The target is 7,8-dihydroneopterin aldolase from Bacteroidales: MDCSNVFRICLSGLRFNSRIGVYEQERKVGNEYVVDVTVSYDAALFKEEDLSTSVSYADIYEEIKMEMHRERRLLESVALSISQRISGRWSFVDEIIVRIVKTAPPINGIVGDCGIEYFWKKS

The starting binder is a nanobody, numbered sequentially along its chain: QVQLQESGGGLVQPGGSLRLSCAASGDISNLFLMGWYRQSPGKQRELVATINRNGVASHVYSVKGRFTISRENAKNAWYLQMNSLKPEDTGVYYCHADDYDGKESWGQGTQVTVSS

Co-folded model of the target and the binder:
């Protein structure tokens, strides 16, 4: 394990109403989702006051928003696409965690939330 | 607008190999994800593999270890190397691209038939 310092850029508690789900009715009506994304990079790459050596929260949010607006059946597909957008946009990013939680899922008998978490690390 | 052109499909015996190619032209600078989908007879179109602009690839489980997606930056092209082909791999293979603005582009499709 390399002993290196990292920056992690965190976007937490992002709320979306999105047309994602296995059931057709979910894709017509939409569900409420909470998204958390962590983007990690080697702190040694950072140069003070140089925006090109960091990752903007606003730009990460834009990549998340674009994928959350797409109609999909599986949350896994959404998480994979978010990860691919981020790693494709910032080549120095070496770890991405995407968590997507469906709040109040339309499943009879469930009290609480359901979701997925996708972990990507540069090999 | 992005134009995608597939090539490399054909008829092959089980266990054989094919290499599909996709050439991209037009406004290609904004593409973030390139890939291959396939549609088997009587089934919905399904994802096979993707690769992003920094070479991060993903393959679906059914083809992992047999198919490999790759890309060649200088030619604005990506490839699907298909080894150990099975009759279940028969279908029309489409190249596909996503851009950062959410715009998708599709090729016309190339037939792959795995039959003895």
């Amino acid at each position: 394990m390399d002993c290196s310092n990292v920056f992690r850029i965190c976007l937490s508690g992002l709320r979306f109403n999105s047309r994602i789900g296995v059931y057709e009715q979910e894709r017509k009506v939409g569900n409420e989702y909470v998204v958390d994304v962590t983007v990690s990079y080697d702190a040694a790459l950072f140069k003070e006051e140089d925006l090109s050596t960091s990752v903007s929260y606003a730009d990460i949010y834009e990549e998340i928003k674009m994928e959350m607006h797409r109609e999909r059946r599986l949350l896994e597909s959404v998480a994979l696409s978010i990860s691919q957008r981020i790693s494709g946009r910032w080549s120095f990013v070496d770890e991405i965690i995407v968590r997507i939680v469906k709040t109040a899922p339309p499943i009879n008998g469930i009290v609480g939330d359901c979701g997925i978490e996708y972990f990507w690390k540069k090999s | 607008q992005v134009q995608l052109q597939e090539s490399g499909g054909g008829l092959v015996q089980p266990g054989g190999s094919l290499r599909l190619s996709c050439a991209a032209s037009g406004d290609i600078s904004n593409l973030f994800l390139m890939g291959w989908y396939r549609q088997s007879p009587g089934k919905q179109r399904e994802l096979v593999a993707t690769i992003n602009r920094n070479g991060v690839a993903s393959h679906v489980y059914s083809v992992k270890g047999r198919f490999t997606i790759s890309r060649e930056n200088a030619k604005n092209a990506w490839y699907l190397q298909m080894n150990s082909l099975k009759p279940e791999d028969t279908g029309v293979y489409y190249c596909h691209a996503d851009d950062y603005d959410g715009k998708e582009s599709w090729g016309q499709g190339t037939q792959v038939t795995v039959s003895s």

All structures and effects on binding described here are computed predictions, not measurements.

## Variant 1: R53→M/D101→W

The R53→M/D101→W variant is predicted to bind worse than the starting design, which remains the template, the best design so far. In CDR2, M53 only grazes target G88, against which arginine packed. In CDR3, W101 packs against target M66, which aspartate scarcely reached. Alongside this gain, binder Y100 loses its packing on target R85 and its hydrogen bond to that residue's backbone, and binder N52 stops packing against target Q84. Neither mutation can be blamed alone.

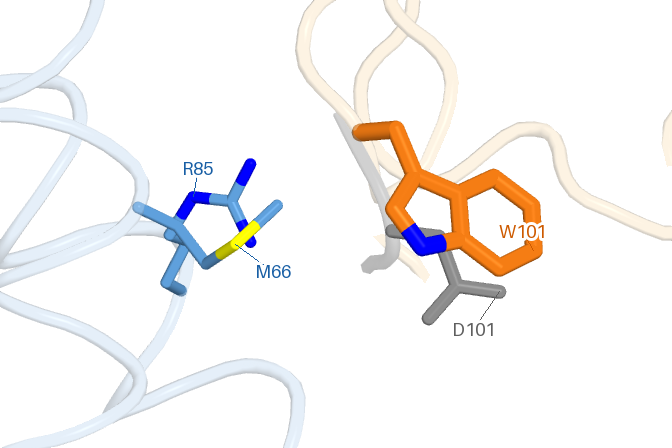
D101→W beside target M66 and R85, with the old side chain in gray, the new one in orange and target residues in blue. Only one of the repeated predictions is pictured each time, with dashes for its possible hydrogen bonds; the discussion ignores those that don't recur across predictions.

## Variant 2: L33→V/Y100→W

With L33→V/Y100→W, predicted binding holds steady, and the template is unchanged. V33 in CDR1 rests against target Q84, as leucine did. W100 gives up tyrosine's hydrogen bonds to the backbone of target R85, G88 and R89 and lies against these residues, no longer packing on target E63. Binder T50 gains a hydrogen bond to target Q84. The gains and losses may roughly cancel.

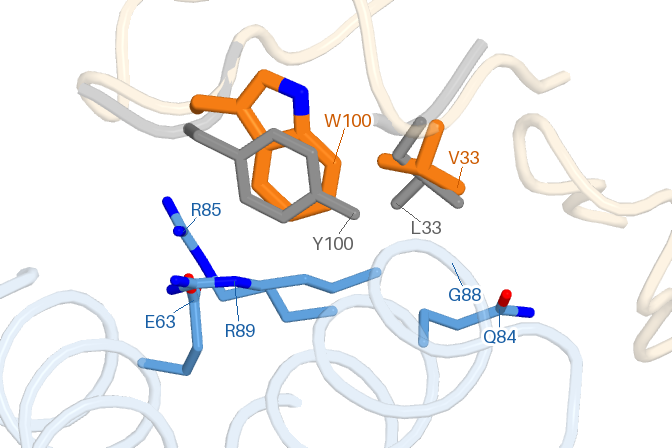
L33→V/Y100→W with target E63, Q84, R85, G88 and R89.

## Variant 3: R53→Q/D98→E

Compared with the template, R53→Q/D98→E produces looser predicted binding. Q53 retains little of arginine's contact with target G88. The longer E98 keeps the salt bridge to target R70 and adds one to R85, but its carboxylate also approaches target E67. Repulsion between like charges, lost packing at position 53, or both may outweigh the added bridge.

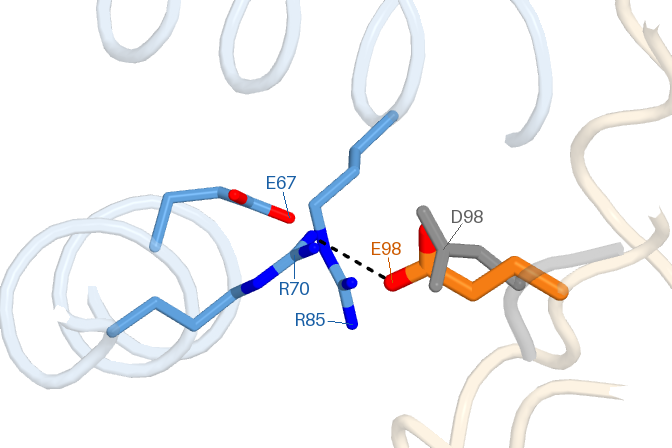
D98→E with target E67, R70 and R85.

## Variant 4: F32→R

Relative to the template, F32→R seems in the model to disfavor complex formation strongly. F32 in CDR1 lies against target Q84 and R85, whereas the mutant cannot be placed reliably on the target, so its contacts are unknown. Replacing an aromatic ring with a positive charge beside target R85 plausibly costs packing and adds repulsion.

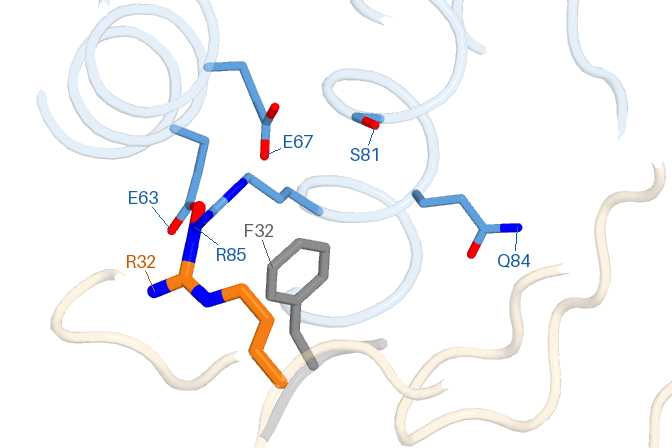
F32→R with target E63, E67, S81, Q84 and R85.

## Variant 5: L33→A/Y100→W

There is reason to expect that L33→A/Y100→W makes binding stronger, and this variant becomes the template. A33 gives up leucine's packing against target Q84 and has no persistent partner. W100 again trades tyrosine's side-chain hydrogen bonds for a broad ring surface, this time covering target E63 as well as R85, G88 and R89, while its backbone still bonds to R85.

Variant 2 differs only in having valine at position 33, so alanine is the preferred companion to W100. The smaller residue may let the loops settle more favorably against the target.

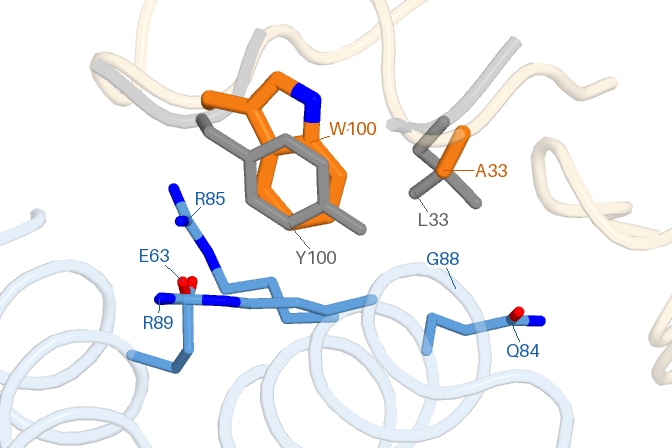
L33→A/Y100→W with target E63, Q84, R85, G88 and R89.

## Variant 6: F32→Y/N54→M

The F32→Y/N54→M variant is predicted to bind worse than the new template and is dropped. Y32 preserves the packing against target Q84 and R85 and adds a hydrogen bond to E67. M54 lies against target G88 and S91 but lacks the amide with which asparagine bonded to the backbone of S87 and G88. That loss is a plausible cause, although the mutations are not tested separately.

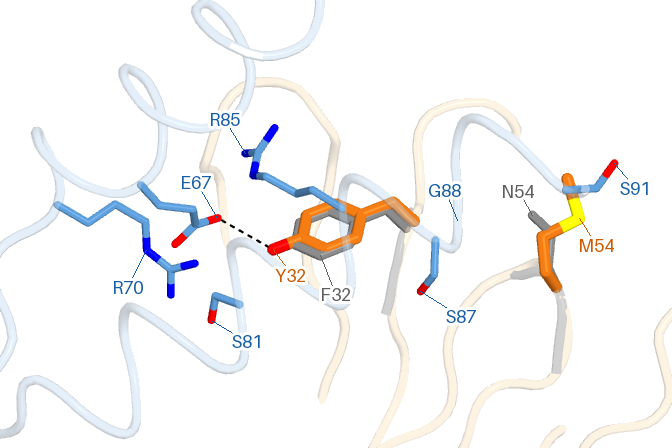
F32→Y/N54→M with target residues including E67, R85, S87, G88 and S91.

## Variant 7: D101→T

With D101→T, modelled binding deteriorates relative to the template. D101 only brushes target M66 and R85, and T101 brushes M66 alone. Such marginal contacts do not explain the result. A longer-range attraction between aspartate and the target's arginines is possible, and would also fit the decline in variant 1.

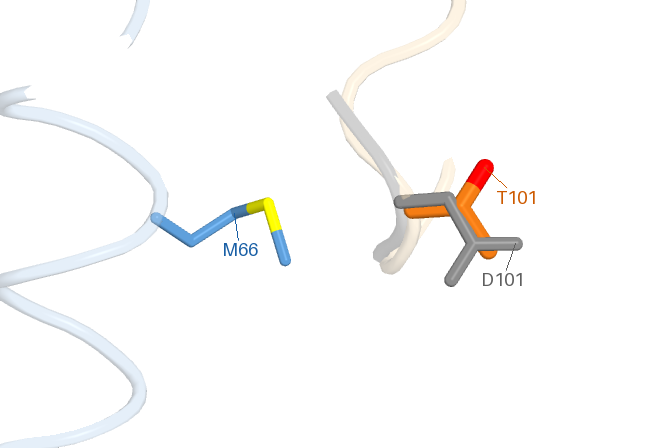
D101→T beside target M66.

## Variant 8: I51→W

Compared with the template, I51→W produces far looser predicted binding, and no dependable arrangement of the complex emerges. I51 in CDR2 hardly reaches target Q84, so little direct contact is at stake. This position usually faces into a nanobody's fold, where a bulky indole could displace the neighboring binding loop.

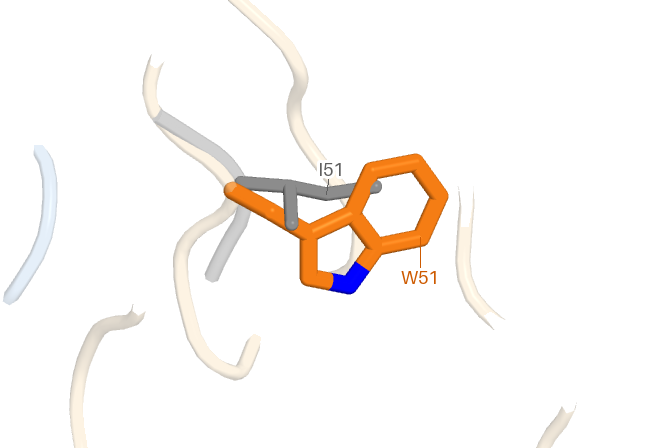
I51→W, with the variant laid onto the template's pose and no target residue near enough to be drawn.

## Variant 9: E104→D

Relative to the template, E104→D seems to leave predicted complex formation unaffected, and it is not carried forward. E104 in CDR3 both packs against target R70 and forms a salt bridge with it. Aspartate, shorter by a methylene group, loses the packing but keeps the bridge. Charge therefore appears to matter more here than length.

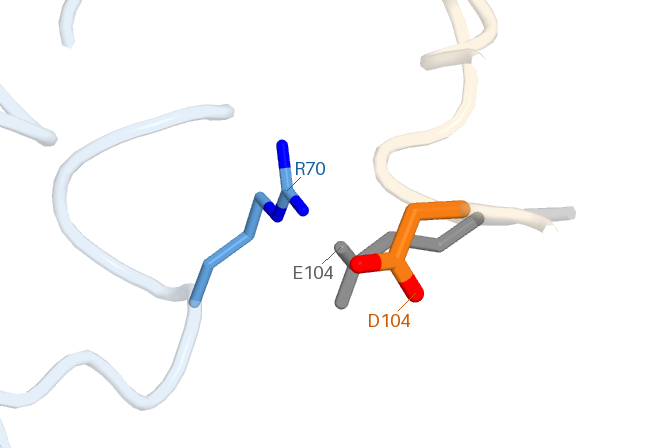
E104→D beside target R70.

## Variant 10: S58→F

S58→F is expected to make binding stronger, and it joins A33 and W100 in the template. The small, polar S58 in CDR2 makes only glancing contact with target L80, Q84 and Y118. Phenylalanine reaches far enough to pack against L80, on a target helix, with no contacts gained or lost elsewhere. The benefit belongs to this mutation alone and probably comes from covering the leucine's nonpolar surface.

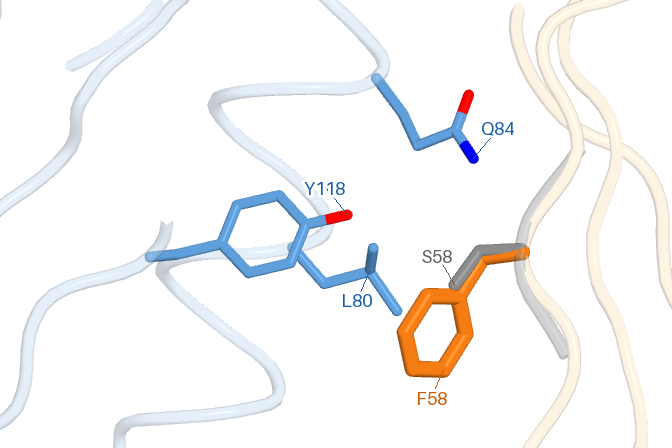
S58→F with target L80, Q84 and Y118.

## Variant 11: N52→R

The N52→R variant is computed to bind worse than the template and is set aside. N52 in CDR2 packs against target Q84 and hydrogen-bonds to its backbone, its side chain and S87. Arginine reaches further, bonding to target S83, S87 and Y118 and packing against S83, Q84 and W120. Meanwhile, binder N54 loses its bonds to the backbone of target S87 and G88, together with its packing on G88. The long side chain seems to win its new contacts at the expense of its neighbor's fit.

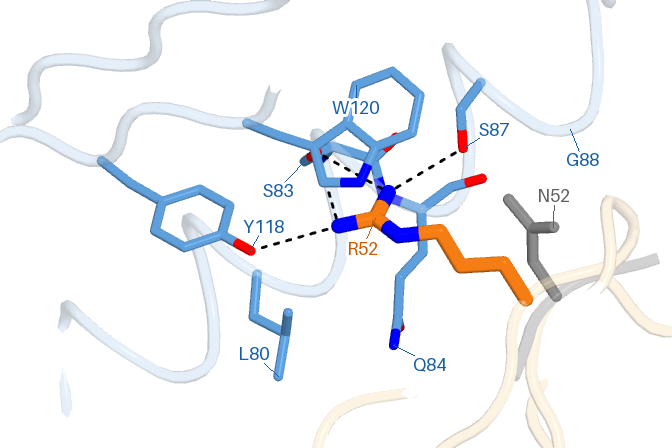
N52→R with target residues including S83, Q84, S87, Y118 and W120.

## Variant 12: A57→P/W100→Y

With A57→P/W100→Y, computed binding holds steady, so the template keeps A57 and W100. Alanine's faint contact with target Q84 disappears with proline. Y100 packs against target E63 and R85 and bonds to the backbone of R85 and R89, but loses the indole's packing on G88 and R89. Binder T50 replaces N52 in bonding to the side chain of target Q84. Either aromatic residue appears workable at position 100, unless the proline masks a difference.

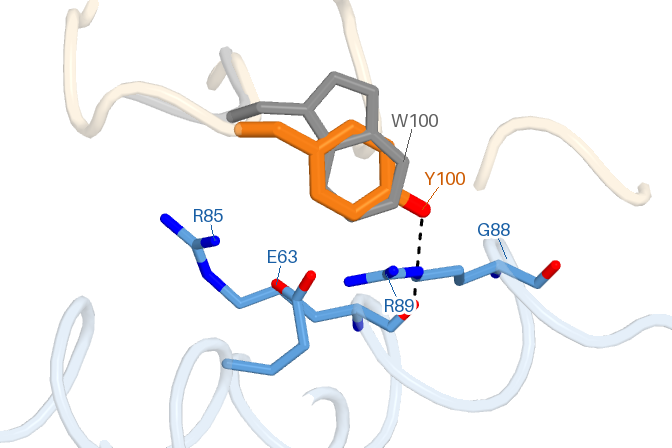
W100→Y with target E63, R85, G88 and R89.

## Variant 13: R53→Y/N54→H

Set against the template, R53→Y/N54→H produces looser binding in the model. Y53 finds no lasting contact to replace arginine's packing on target G88. H54 still lies against target G88 and S91 and bonds to the G88 backbone, but the bond to the S87 backbone is gone. Either loss could contribute. Every replacement at positions 53 and 54 so far accompanies a decline, though always alongside another mutation.

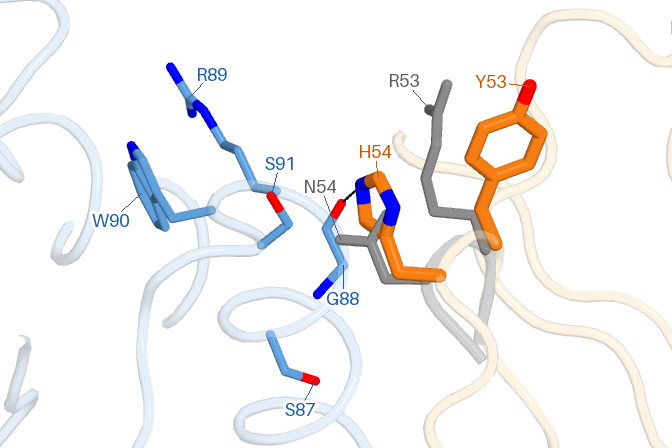
R53→Y/N54→H with target S87, G88, R89, W90 and S91.

## Variant 14: N52→S

Relative to the template, N52→S is predicted to disfavor complex formation strongly. Serine still touches target Q84 but makes none of asparagine's hydrogen bonds to Q84 and S87. The effect spreads along CDR2: binder N54 loses its hold on target G88, and the backbone of binder V56 loses its bond to target Q84. New bonds from binder T50 to target Q84 and from the binder D99 backbone to target R85 do not compensate. Since longer and shorter residues both fare worse, asparagine's reach and amide geometry probably position the whole loop.

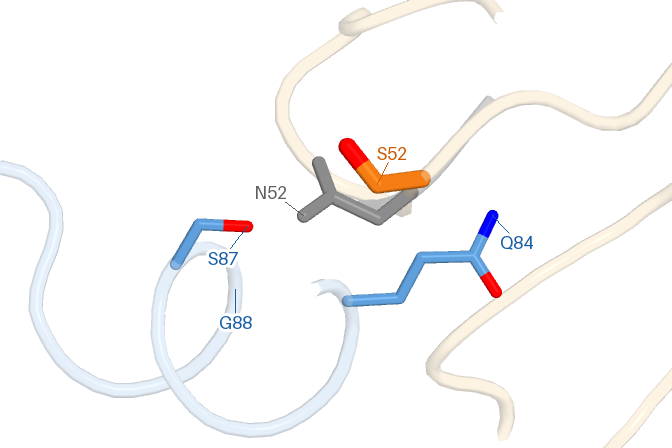
N52→S with target Q84, S87 and G88.

## Variant 15: F58→T/W100→Y

There is reason to expect that F58→T/W100→Y makes binding weaker than the template's. T58 still meets target L80, though threonine offers less nonpolar surface than phenylalanine. Y100 behaves much as in variant 12, with added packing against target R89. Because tyrosine is tolerated in that variant, losing the ring at position 58 is the likelier cause, though the comparison does not isolate it.

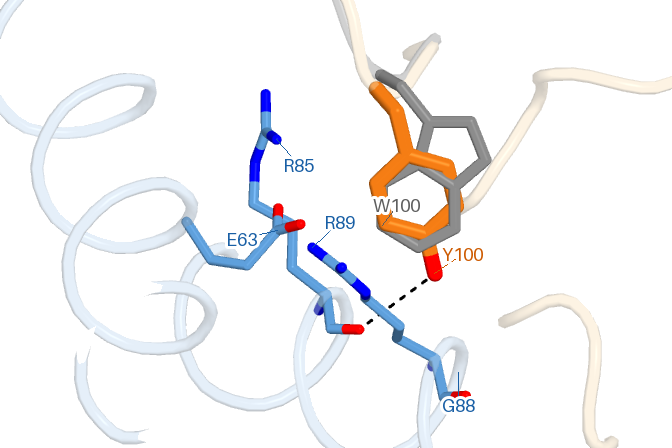
W100→Y with target E63, R85, G88 and R89.

## Variant 16: F32→Y/N52→K

The F32→Y/N52→K variant is predicted to bind far worse than the template and is discarded. It changes both the ring lying against target Q84 and R85 and the amide bonded to Q84 and S87, and yields no trustworthy binding geometry. The other substitutions at position 52 cast suspicion on lysine, but Y32 has appeared only in unfavorable pairs and may contribute.

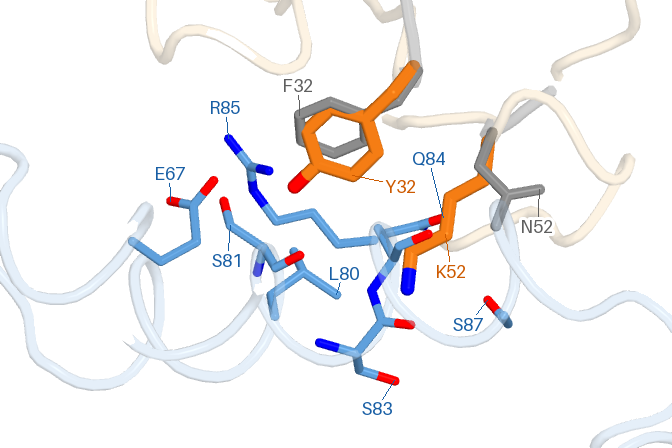
F32→Y/N52→K laid onto the template's pose, with target residues including E67, Q84, R85 and S87.

## Variant 17: D98→Y

With D98→Y, predicted binding deteriorates, and the template stands. Tyrosine hydrogen-bonds to target E67 and packs against E67 and R70, while the backbone of binder N52 gains a bond to target Q84. Aspartate's salt bridge to R70 is lost, however, and the neutral contacts apparently do not make up for it.

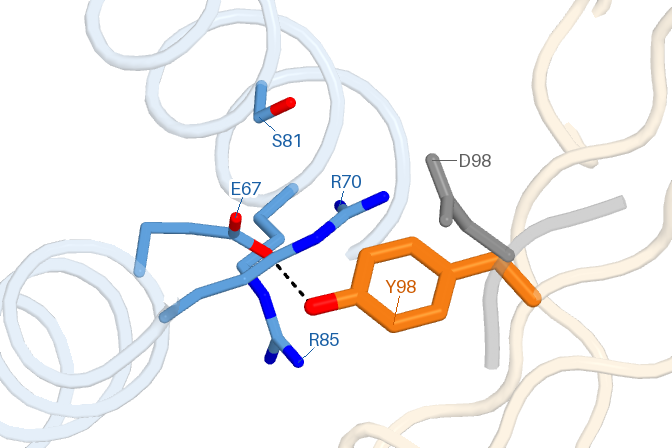
D98→Y with target E67, R70, S81 and R85.

## The resulting design

The best design carries L33→A/S58→F/Y100→W and is predicted to bind far better than the starting nanobody, through a confidently modelled interface.

Its sequence is: QVQLQESGGGLVQPGGSLRLSCAASGDISNLFAMGWYRQSPGKQRELVATINRNGVAFHVYSVKGRFTISRENAKNAWYLQMNSLKPEDTGVYYCHADDWDGKESWGQGTQVTVSS

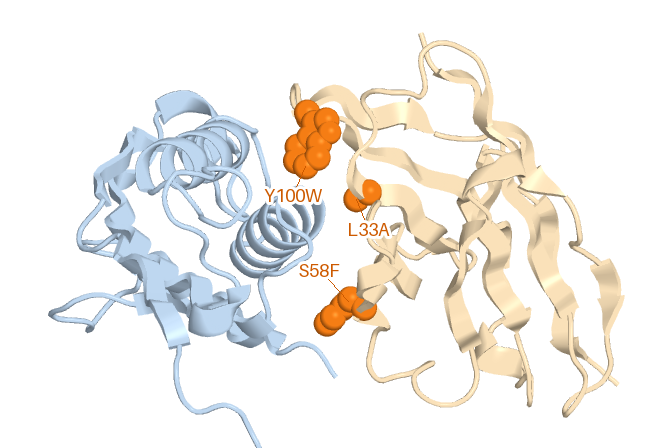
The whole final complex, with the target in pale blue, the binder in pale orange and the side chains that differ from the start as orange spheres.

The predictions favor a binder that lays aromatic rings along the target helix running from L80 to R89. Binder F58 covers target L80, binder F32 rests on target Q84 and R85, and binder W100 spans target E63, R85, G88 and R89. Tyrosine appears acceptable at position 100, and alanine is preferred to valine at position 33 when W100 is present.

The favored polar contacts depend on fit and charge. Binder N52 bonds to target Q84 and S87 and tolerates none of the replacements tried. On less direct evidence, binder N54 and R53 suit the end of the helix around target G88. Acidic side chains at binder positions 98 and 104 pair with target R70, with either acid serving at 104, and aspartate is favored at 101 despite its slight contact.

The predictions argue against a positive charge at binder position 32, a bulky ring at 51, a longer or shorter residue at 52, and removal of the charge at 98 or 101. They also discourage adding contacts at the expense of existing backbone hydrogen bonds in CDR2 or a salt bridge to target R70.